The starting design is an antibody Fv modelled against a PqqD family protein from Sphingomonas. Its heavy chain covers a set of target strands, while its light chain reaches across to a neighbouring helix. Every structure and every effect on binding described here is a computer prediction, not a measurement.

Target sequence: MEHVEASKLMVRRGAGLIEAEVDGEMVGLHIQNGTCYSFNSTAAAIWKLVEDEKTLAEICAVLSDDFEIEADECEADVRVLLDDLASDGLVVLSAA

Starting design: VH: EVQLLESGPELVRLGASVKVSCKASGYTDTLFLFYWVKQSHGKSLEWIGYIFNAMRYTSYNQKFKGKATLTVDKSSSTAFMHLNSLTSEDSAVYYCARQRASFGGHSRVRYWGQGTSVTVSS VL: DIVMTQAAPSVPVTPGESVSISCRSSKSVINENGITALYWFLQRPGQSPQLLIYRLSRRASGVPDRFSGSGSGTAFTLRISKVEAEDVGVYYCMQRLELPKTFGGGTKLDVK

Modelled complex:
Amino acid sequence: MEHVEASKLMVRRGAGLIEAEVDGEMVGLHIQNGTCYSFNSTAAAIWKLVEDEKTLAEICAVLSDDFEIEADECEADVRVLLDDLASDGLVVLSAA
Amino acid sequence: EVQLLESGPELVRLGASVKVSCKASGYTDTLFLFYWVKQSHGKSLEWIGYIFNAMRYTSYNQKFKGKATLTVDKSSSTAFMHLNSLTSEDSAVYYCARQRASFGGHSRVRYWGQGTSVTVSS
Amino acid sequence: DIVMTQAAPSVPVTPGESVSISCRSSKSVINENGITALYWFLQRPGQSPQLLIYRLSRRASGVPDRFSGSGSGTAFTLRISKVEAEDVGVYYCMQRLELPKTFGGGTKLDVK
């Protein structure tokens, strides 16, 4: 986990996830690592937001407004989710 | 908690077919990704392939294409592996396994069946 | 296919001693985020494999601190400090960077 500031942490999608909606739930299969994933509402929202590359600050701005949570709590939660996604190659994290 | 129960030992004839089952019990829904691993006596583990029913997707190790066919019965939460044209090289213990990750909870659960011994007699 | 090699088929050890088990891959197993897709499994006699270490160095739930993983992109080590009698079994490395998933040949820990 890097201590890169939210305005400088860039997030883009990695390759290889195919996604579907099943009974209102977002699910995905990462073809290369052979693992299926379920996405909670926050993870699904992040996935949608990073269709185009975004900073962590941009992601948190949208999510804190949409989910009515405090900005610093949102950033902490989103960092945890991004690390999970990055560990399996679903997103790619870089410093601007 | 999901448990995986495989079918019992099989003694089969050279050239025949066998179907190994792997039943998931406990929490069951549409996220059925099962993969299979072969362990020949005294040899390492070999990954066979996986089936993900929710997207009608299968992937096979090229070594097992034409030998193994993976299917799933959603109503019984049971995965199947069909092995055809059996030879002595197919005698092994076959494991089914399931992995699921959920984002937002750090859940990384791996379940293995107990293994099914397949013995091909000449 | 990525070939995983465990050069030692067995390693003898006395309870209370430490041991290292080596694994090598034919190419780097590091993903785009710098995460090493290298896993260690233990298969105890008569049992199915169980996960010990994921992503090079992270212990699976319930795995004691005496197990640790380390390595580079192609050379990996599982270290077991203060070996106990229940640590007997065969240890396998596995890569999950790309399909097919591939395992090392296994290293039997021969606890004396």

Numbering runs sequentially along each chain, and residues without a chain label belong to the target. Heavy-chain CDR-H2 lies over I18, L29 and I31, and CDR-H3 pairs its backbone with the strand carrying C36 and S38. Light-chain CDR-L1 hydrogen-bonds to the backbone around A86, and arginines from both chains meet the acidic helix residues D84 and D88.

The first mutant changes heavy-chain L to V at position 31 and light-chain I to Y at position 35. Its predicted affinity is higher, and it becomes the current lead. The valine keeps the leucine's contact with V27 and adds V22. Where the isoleucine rested against S87, the longer tyrosine also reaches A86 and D83, hydrogen-bonding to the latter. Either improved fit could account for the gain.

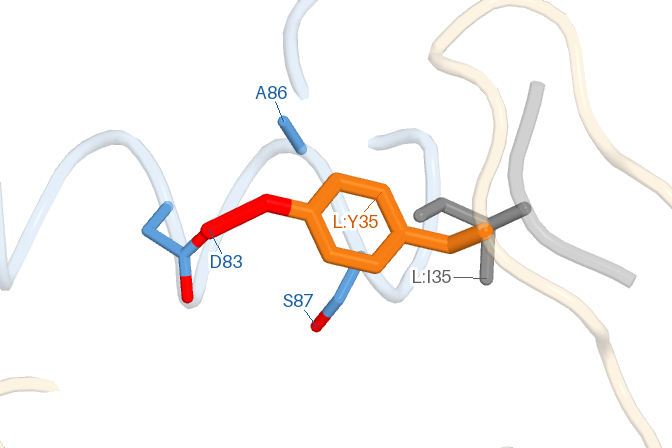
Light-chain I to Y at position 35, with the old side chain gray, the new one orange and target D83, A86 and S87 blue. Throughout, dashed lines are the polar contacts of just the one model drawn; the text counts only contacts that most of the models share.

Heavy-chain Y to T at position 57, with light-chain Y to F at position 39, performs about as well as the current lead in silico and is not kept. Threonine retains L29 but falls short of I18 and I31. The light-chain tyrosine only grazed D88, so its hydroxyl had little to offer. The contacts do not explain why the reduced hydrophobic coverage is tolerated.

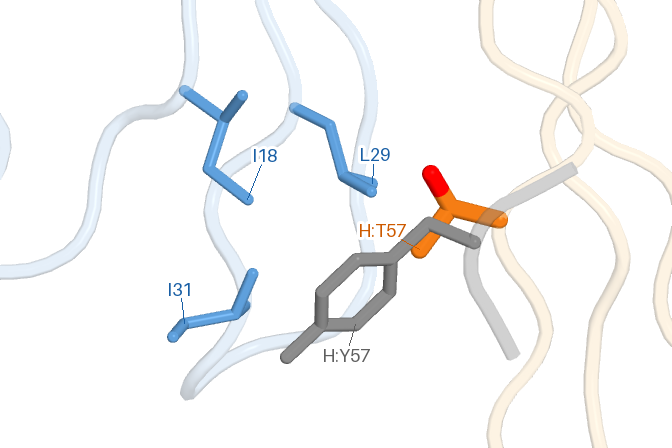
Heavy-chain Y to T at position 57, near target I18, L29 and I31.

Changing heavy-chain L to N at position 33 and light-chain R to Y at position 58 is predicted to weaken binding. The leucine lay against T35 and C36, whereas asparagine meets only C36. Neither light-chain residue makes lasting contact, so suspicion falls on placing a polar amide where a hydrocarbon sat.

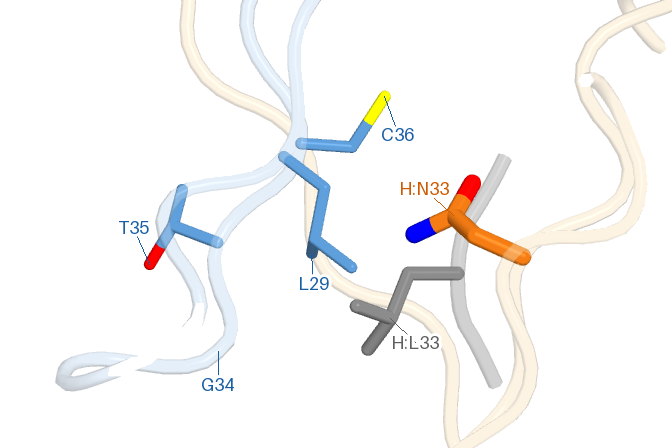
Heavy-chain L to N at position 33, near target T35 and C36.

With heavy-chain F to G at position 103 and light-chain L to P at position 99, the modelled interaction gets weaker. The phenylalanine filled a largely hydrophobic patch including Y37, F39, L85 and L90. Glycine leaves it empty, and CDR-H3 loses backbone bonds to C36 and S38. Since the proline preserves the leucine's contact with Q32, the vacated patch is the likelier cause.

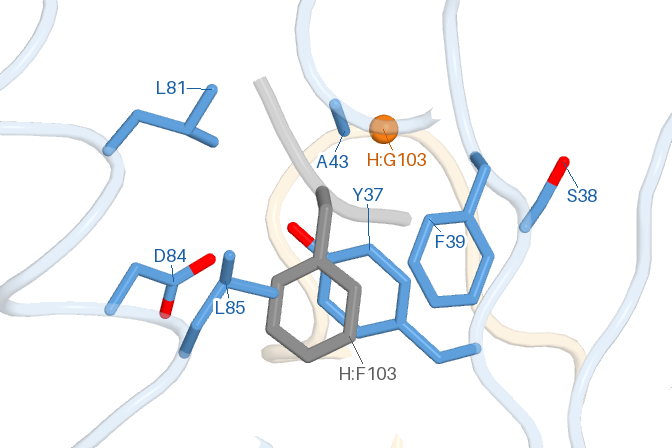
Heavy-chain F to G at position 103, near target Y37, F39 and L85.

A mutant with only heavy-chain G to P at position 104 outperforms the current lead in silico and replaces it. Glycine merely brushed the surface, but the proline ring settles against Y37, L85 and L90. The loop rearranges: heavy-chain F103 moves toward N40, A43 and L81, and heavy-chain A101 trades its backbone bonds for close packing. Proline probably helps by both filling the patch and stiffening the loop.

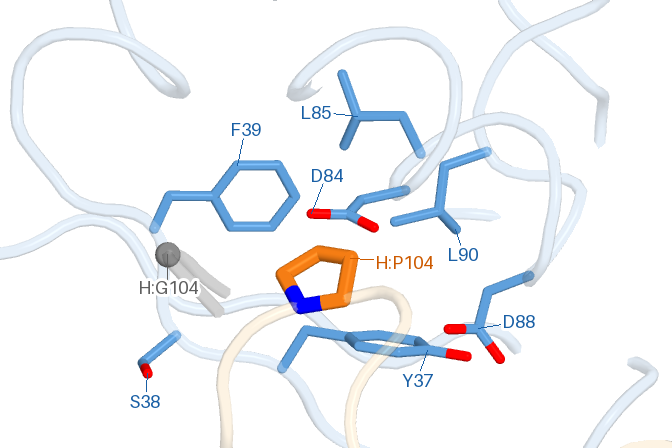
Heavy-chain G to P at position 104, with the old binder laid onto the new pose, near target Y37, L85 and L90.

Next come heavy-chain F to Y at position 52 and light-chain L to A at position 97. Predicted affinity is far lower. Tyrosine keeps L29 and C36 but loses G28, alanine gives up a faint touch on Q32, and CDR-H3 loses its backbone bond to D88. The added hydroxyl may fit poorly against the strand, although these modest changes do not fully explain the drop.

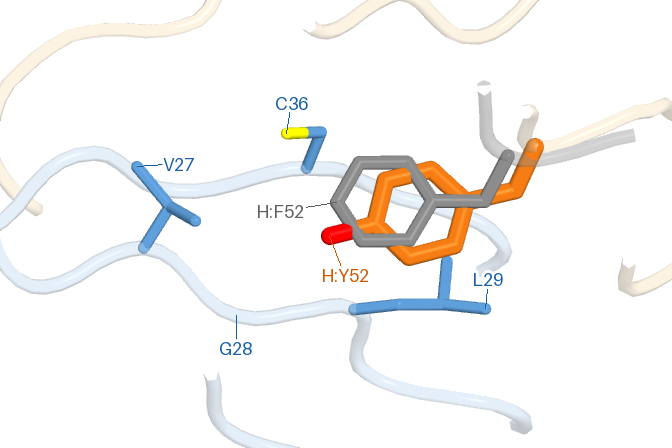
Heavy-chain F to Y at position 52, near target G28, L29 and C36.

Heavy-chain L to G at position 33, paired with light-chain E to D at position 32, underperforms badly in silico. Glycine all but abandons the T35 and C36 surface. Aspartate still touches V92 but, being shorter than glutamate, loses the salt bridge to R12. Both losses plausibly contribute.

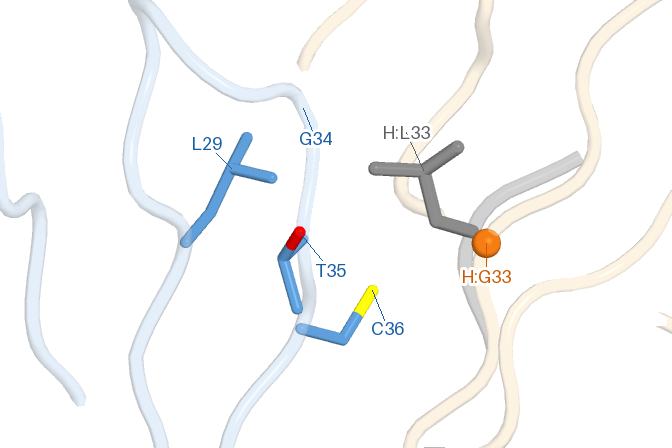
Heavy-chain L to G at position 33, near target T35 and C36.

Combining heavy-chain H to R at position 106 with light-chain R to Q at position 96 is predicted to strengthen binding, and this mutant becomes the current lead. The histidine hardly reached D84, whereas arginine forms a salt bridge with it. Glutamine surrenders the old arginine's bridge to D88, but keeps the hydrogen bond to T35 and gains one to the backbone of N33. The pair may distribute positive charge better along the acidic helix.

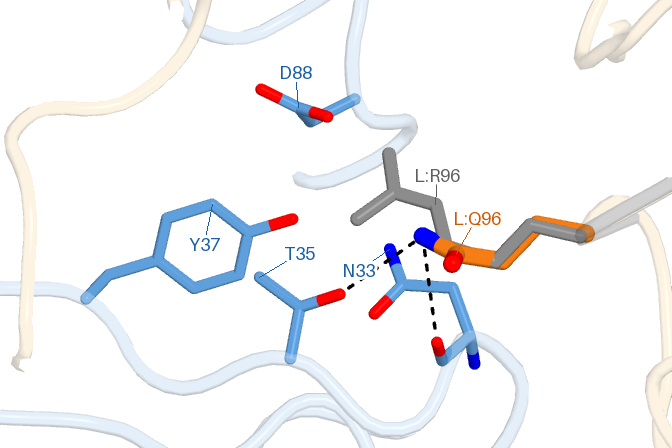
Light-chain R to Q at position 96, near target N33, T35 and D88.

On its own, heavy-chain M to N at position 55 makes the modelled interaction weaker. Methionine stretched across I18, E19 and A20, while the shorter, polar asparagine just grazes I18. Contacts also shift around C36, but the simplest inference is that this site rewards a long nonpolar side chain.

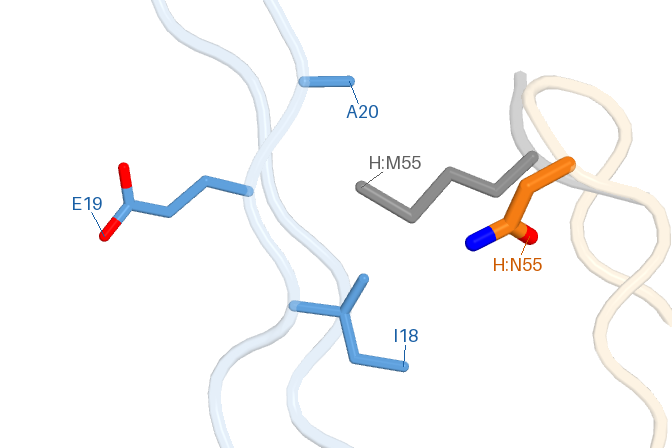
Heavy-chain M to N at position 55, near target I18, E19 and A20.

For heavy-chain F to E at position 103 together with light-chain K to F at position 101, predicted affinity is higher, so both are carried forward. Glutamate gives up the packing against N40, A43 and L81 and scarcely engages the target. The new light-chain phenylalanine covers Q32, N33 and G34, a turn that lysine only skimmed, and may supply the gain. The heavy-chain ring is probably more dispensable now that proline occupies its original patch.

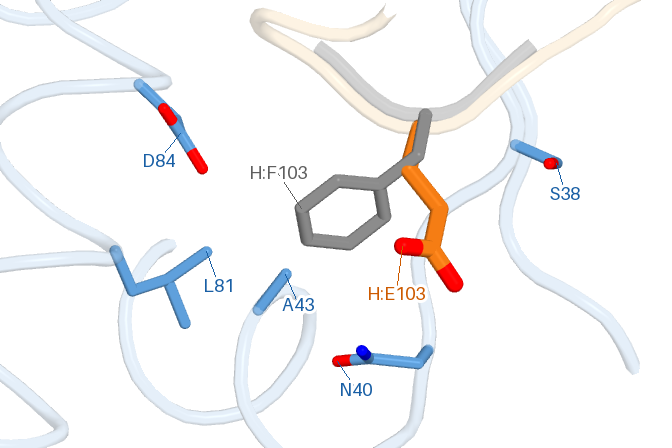
Heavy-chain F to E at position 103, near target N40, A43 and L81.

Heavy-chain S to I at position 102 leaves predicted affinity essentially unchanged and is set aside. Isoleucine keeps the backbone bond to S38, adds one to C36 and leans against T35 and Y37. Extra contacts evidently do not guarantee a better prediction.

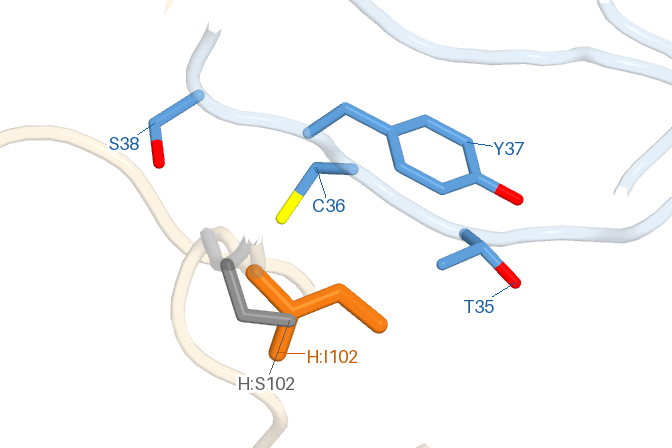
Heavy-chain S to I at position 102, near target T35, C36, Y37 and S38.

With heavy-chain L to V at position 33, the modelled interaction is about as strong, and the leucine stays. Like the earlier asparagine, valine loses T35 and keeps C36. Losing T35 is therefore tolerable, and nonpolar bulk against C36 seems to matter more.

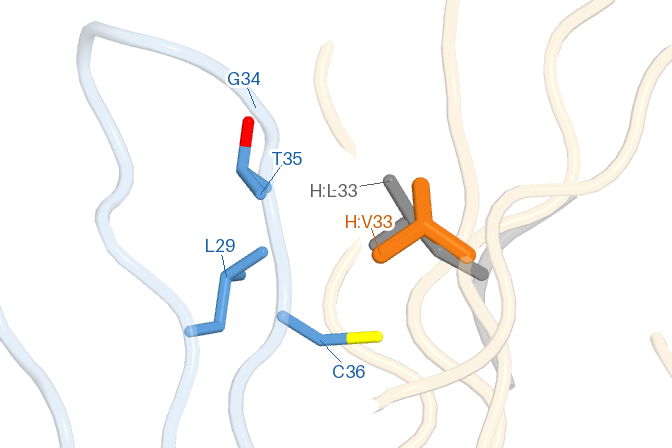
Heavy-chain L to V at position 33, near target T35 and C36.

Two heavy-chain mutations, S to T at position 102 and P to V at position 104, together underperform in silico. Threonine extends the backbone pairing to C36, much as isoleucine did. Valine still fills much of the hydrophobic patch, exchanging L90 for L81, but the bond from heavy-chain G105 to D88 disappears. Loss of the loop shape imposed by proline is a reasonable suspect.

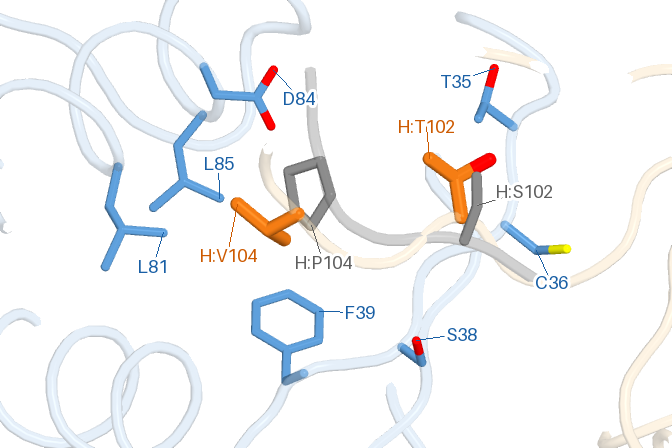
Heavy-chain S to T at position 102 and P to V at position 104, near target C36, S38, F39, L81 and L85.

When heavy-chain G to K at position 105 accompanies light-chain R to L at position 55, the modelled interaction gets much weaker. Lysine loses the glycine's backbone bond to D88 and makes only glancing contact with D84, while the adjacent proline loses Y37 and F39. Leucine still touches S87 but cannot hydrogen-bond to it as arginine did. The loop may need glycine's compactness here, though either mutation could be responsible.

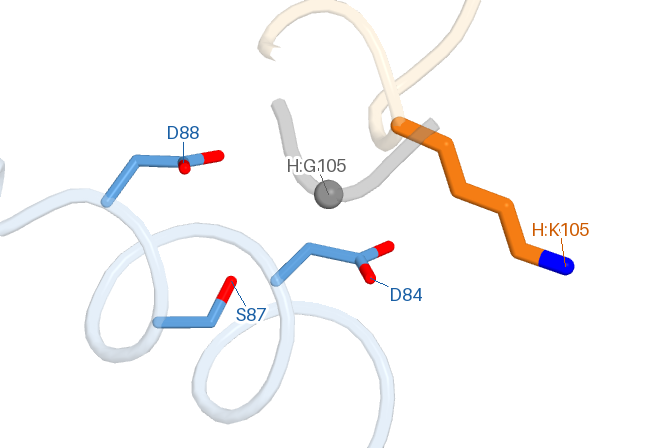
Heavy-chain G to K at position 105, near target D84 and D88.

Heavy-chain T to I at position 30, with heavy-chain Y to F at position 35, is predicted to bind about as well as the current lead and is not adopted. Isoleucine firms up a marginal contact with V22, while phenylalanine lacks the hydroxyl that bonded to the backbone of G34. The effects may cancel, or both may be small.

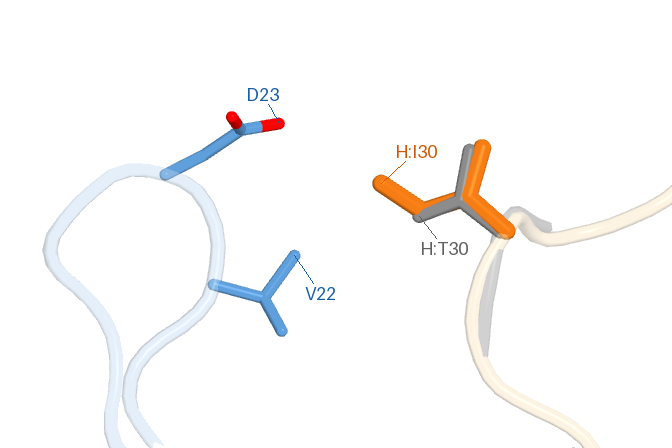
Heavy-chain T to I at position 30, near target V22 and D23.

The best design overall is the mutant that introduced heavy-chain E103 and light-chain F101. It also inherits heavy-chain V31, P104 and R106 and light-chain Y35 and Q96. Its interface is confidently modelled, and its predicted affinity is far higher than that of the starting design.

Final design: VH: EVQLLESGPELVRLGASVKVSCKASGYTDTVFLFYWVKQSHGKSLEWIGYIFNAMRYTSYNQKFKGKATLTVDKSSSTAFMHLNSLTSEDSAVYYCARQRASEPGRSRVRYWGQGTSVTVSS VL: DIVMTQAAPSVPVTPGESVSISCRSSKSVINENGYTALYWFLQRPGQSPQLLIYRLSRRASGVPDRFSGSGSGTAFTLRISKVEAEDVGVYYCMQQLELPFTFGGGTKLDVK

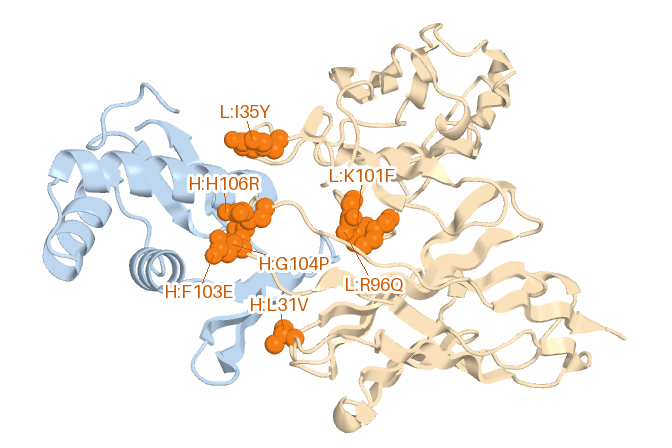
The final complex, with the target pale blue, the binder pale orange and side chains that differ from the start as orange spheres.

The predictions favor nonpolar coverage of this target's strands: heavy-chain M55 over I18 to A20, heavy-chain F52 against L29, and leucine or valine at heavy-chain position 33 against C36. The patch around Y37, F39, L85 and L90 should stay filled, preferably by heavy-chain P104, with glycine following it. Along the helix, the favored designs offer hydrogen-bond donors and positive charge, with light-chain Y35 at D83, light-chain R55 at S87 and heavy-chain arginines toward D84 and D88. They also keep light-chain E32 within reach of R12 and lay light-chain F101 over the Q32 to G34 turn. The changes to avoid, with most of the evidence coming from paired mutations, are putting polar residues or glycine at the key nonpolar sites, shortening the partner of R12, and disturbing the CDR-H3 turn that holds D88.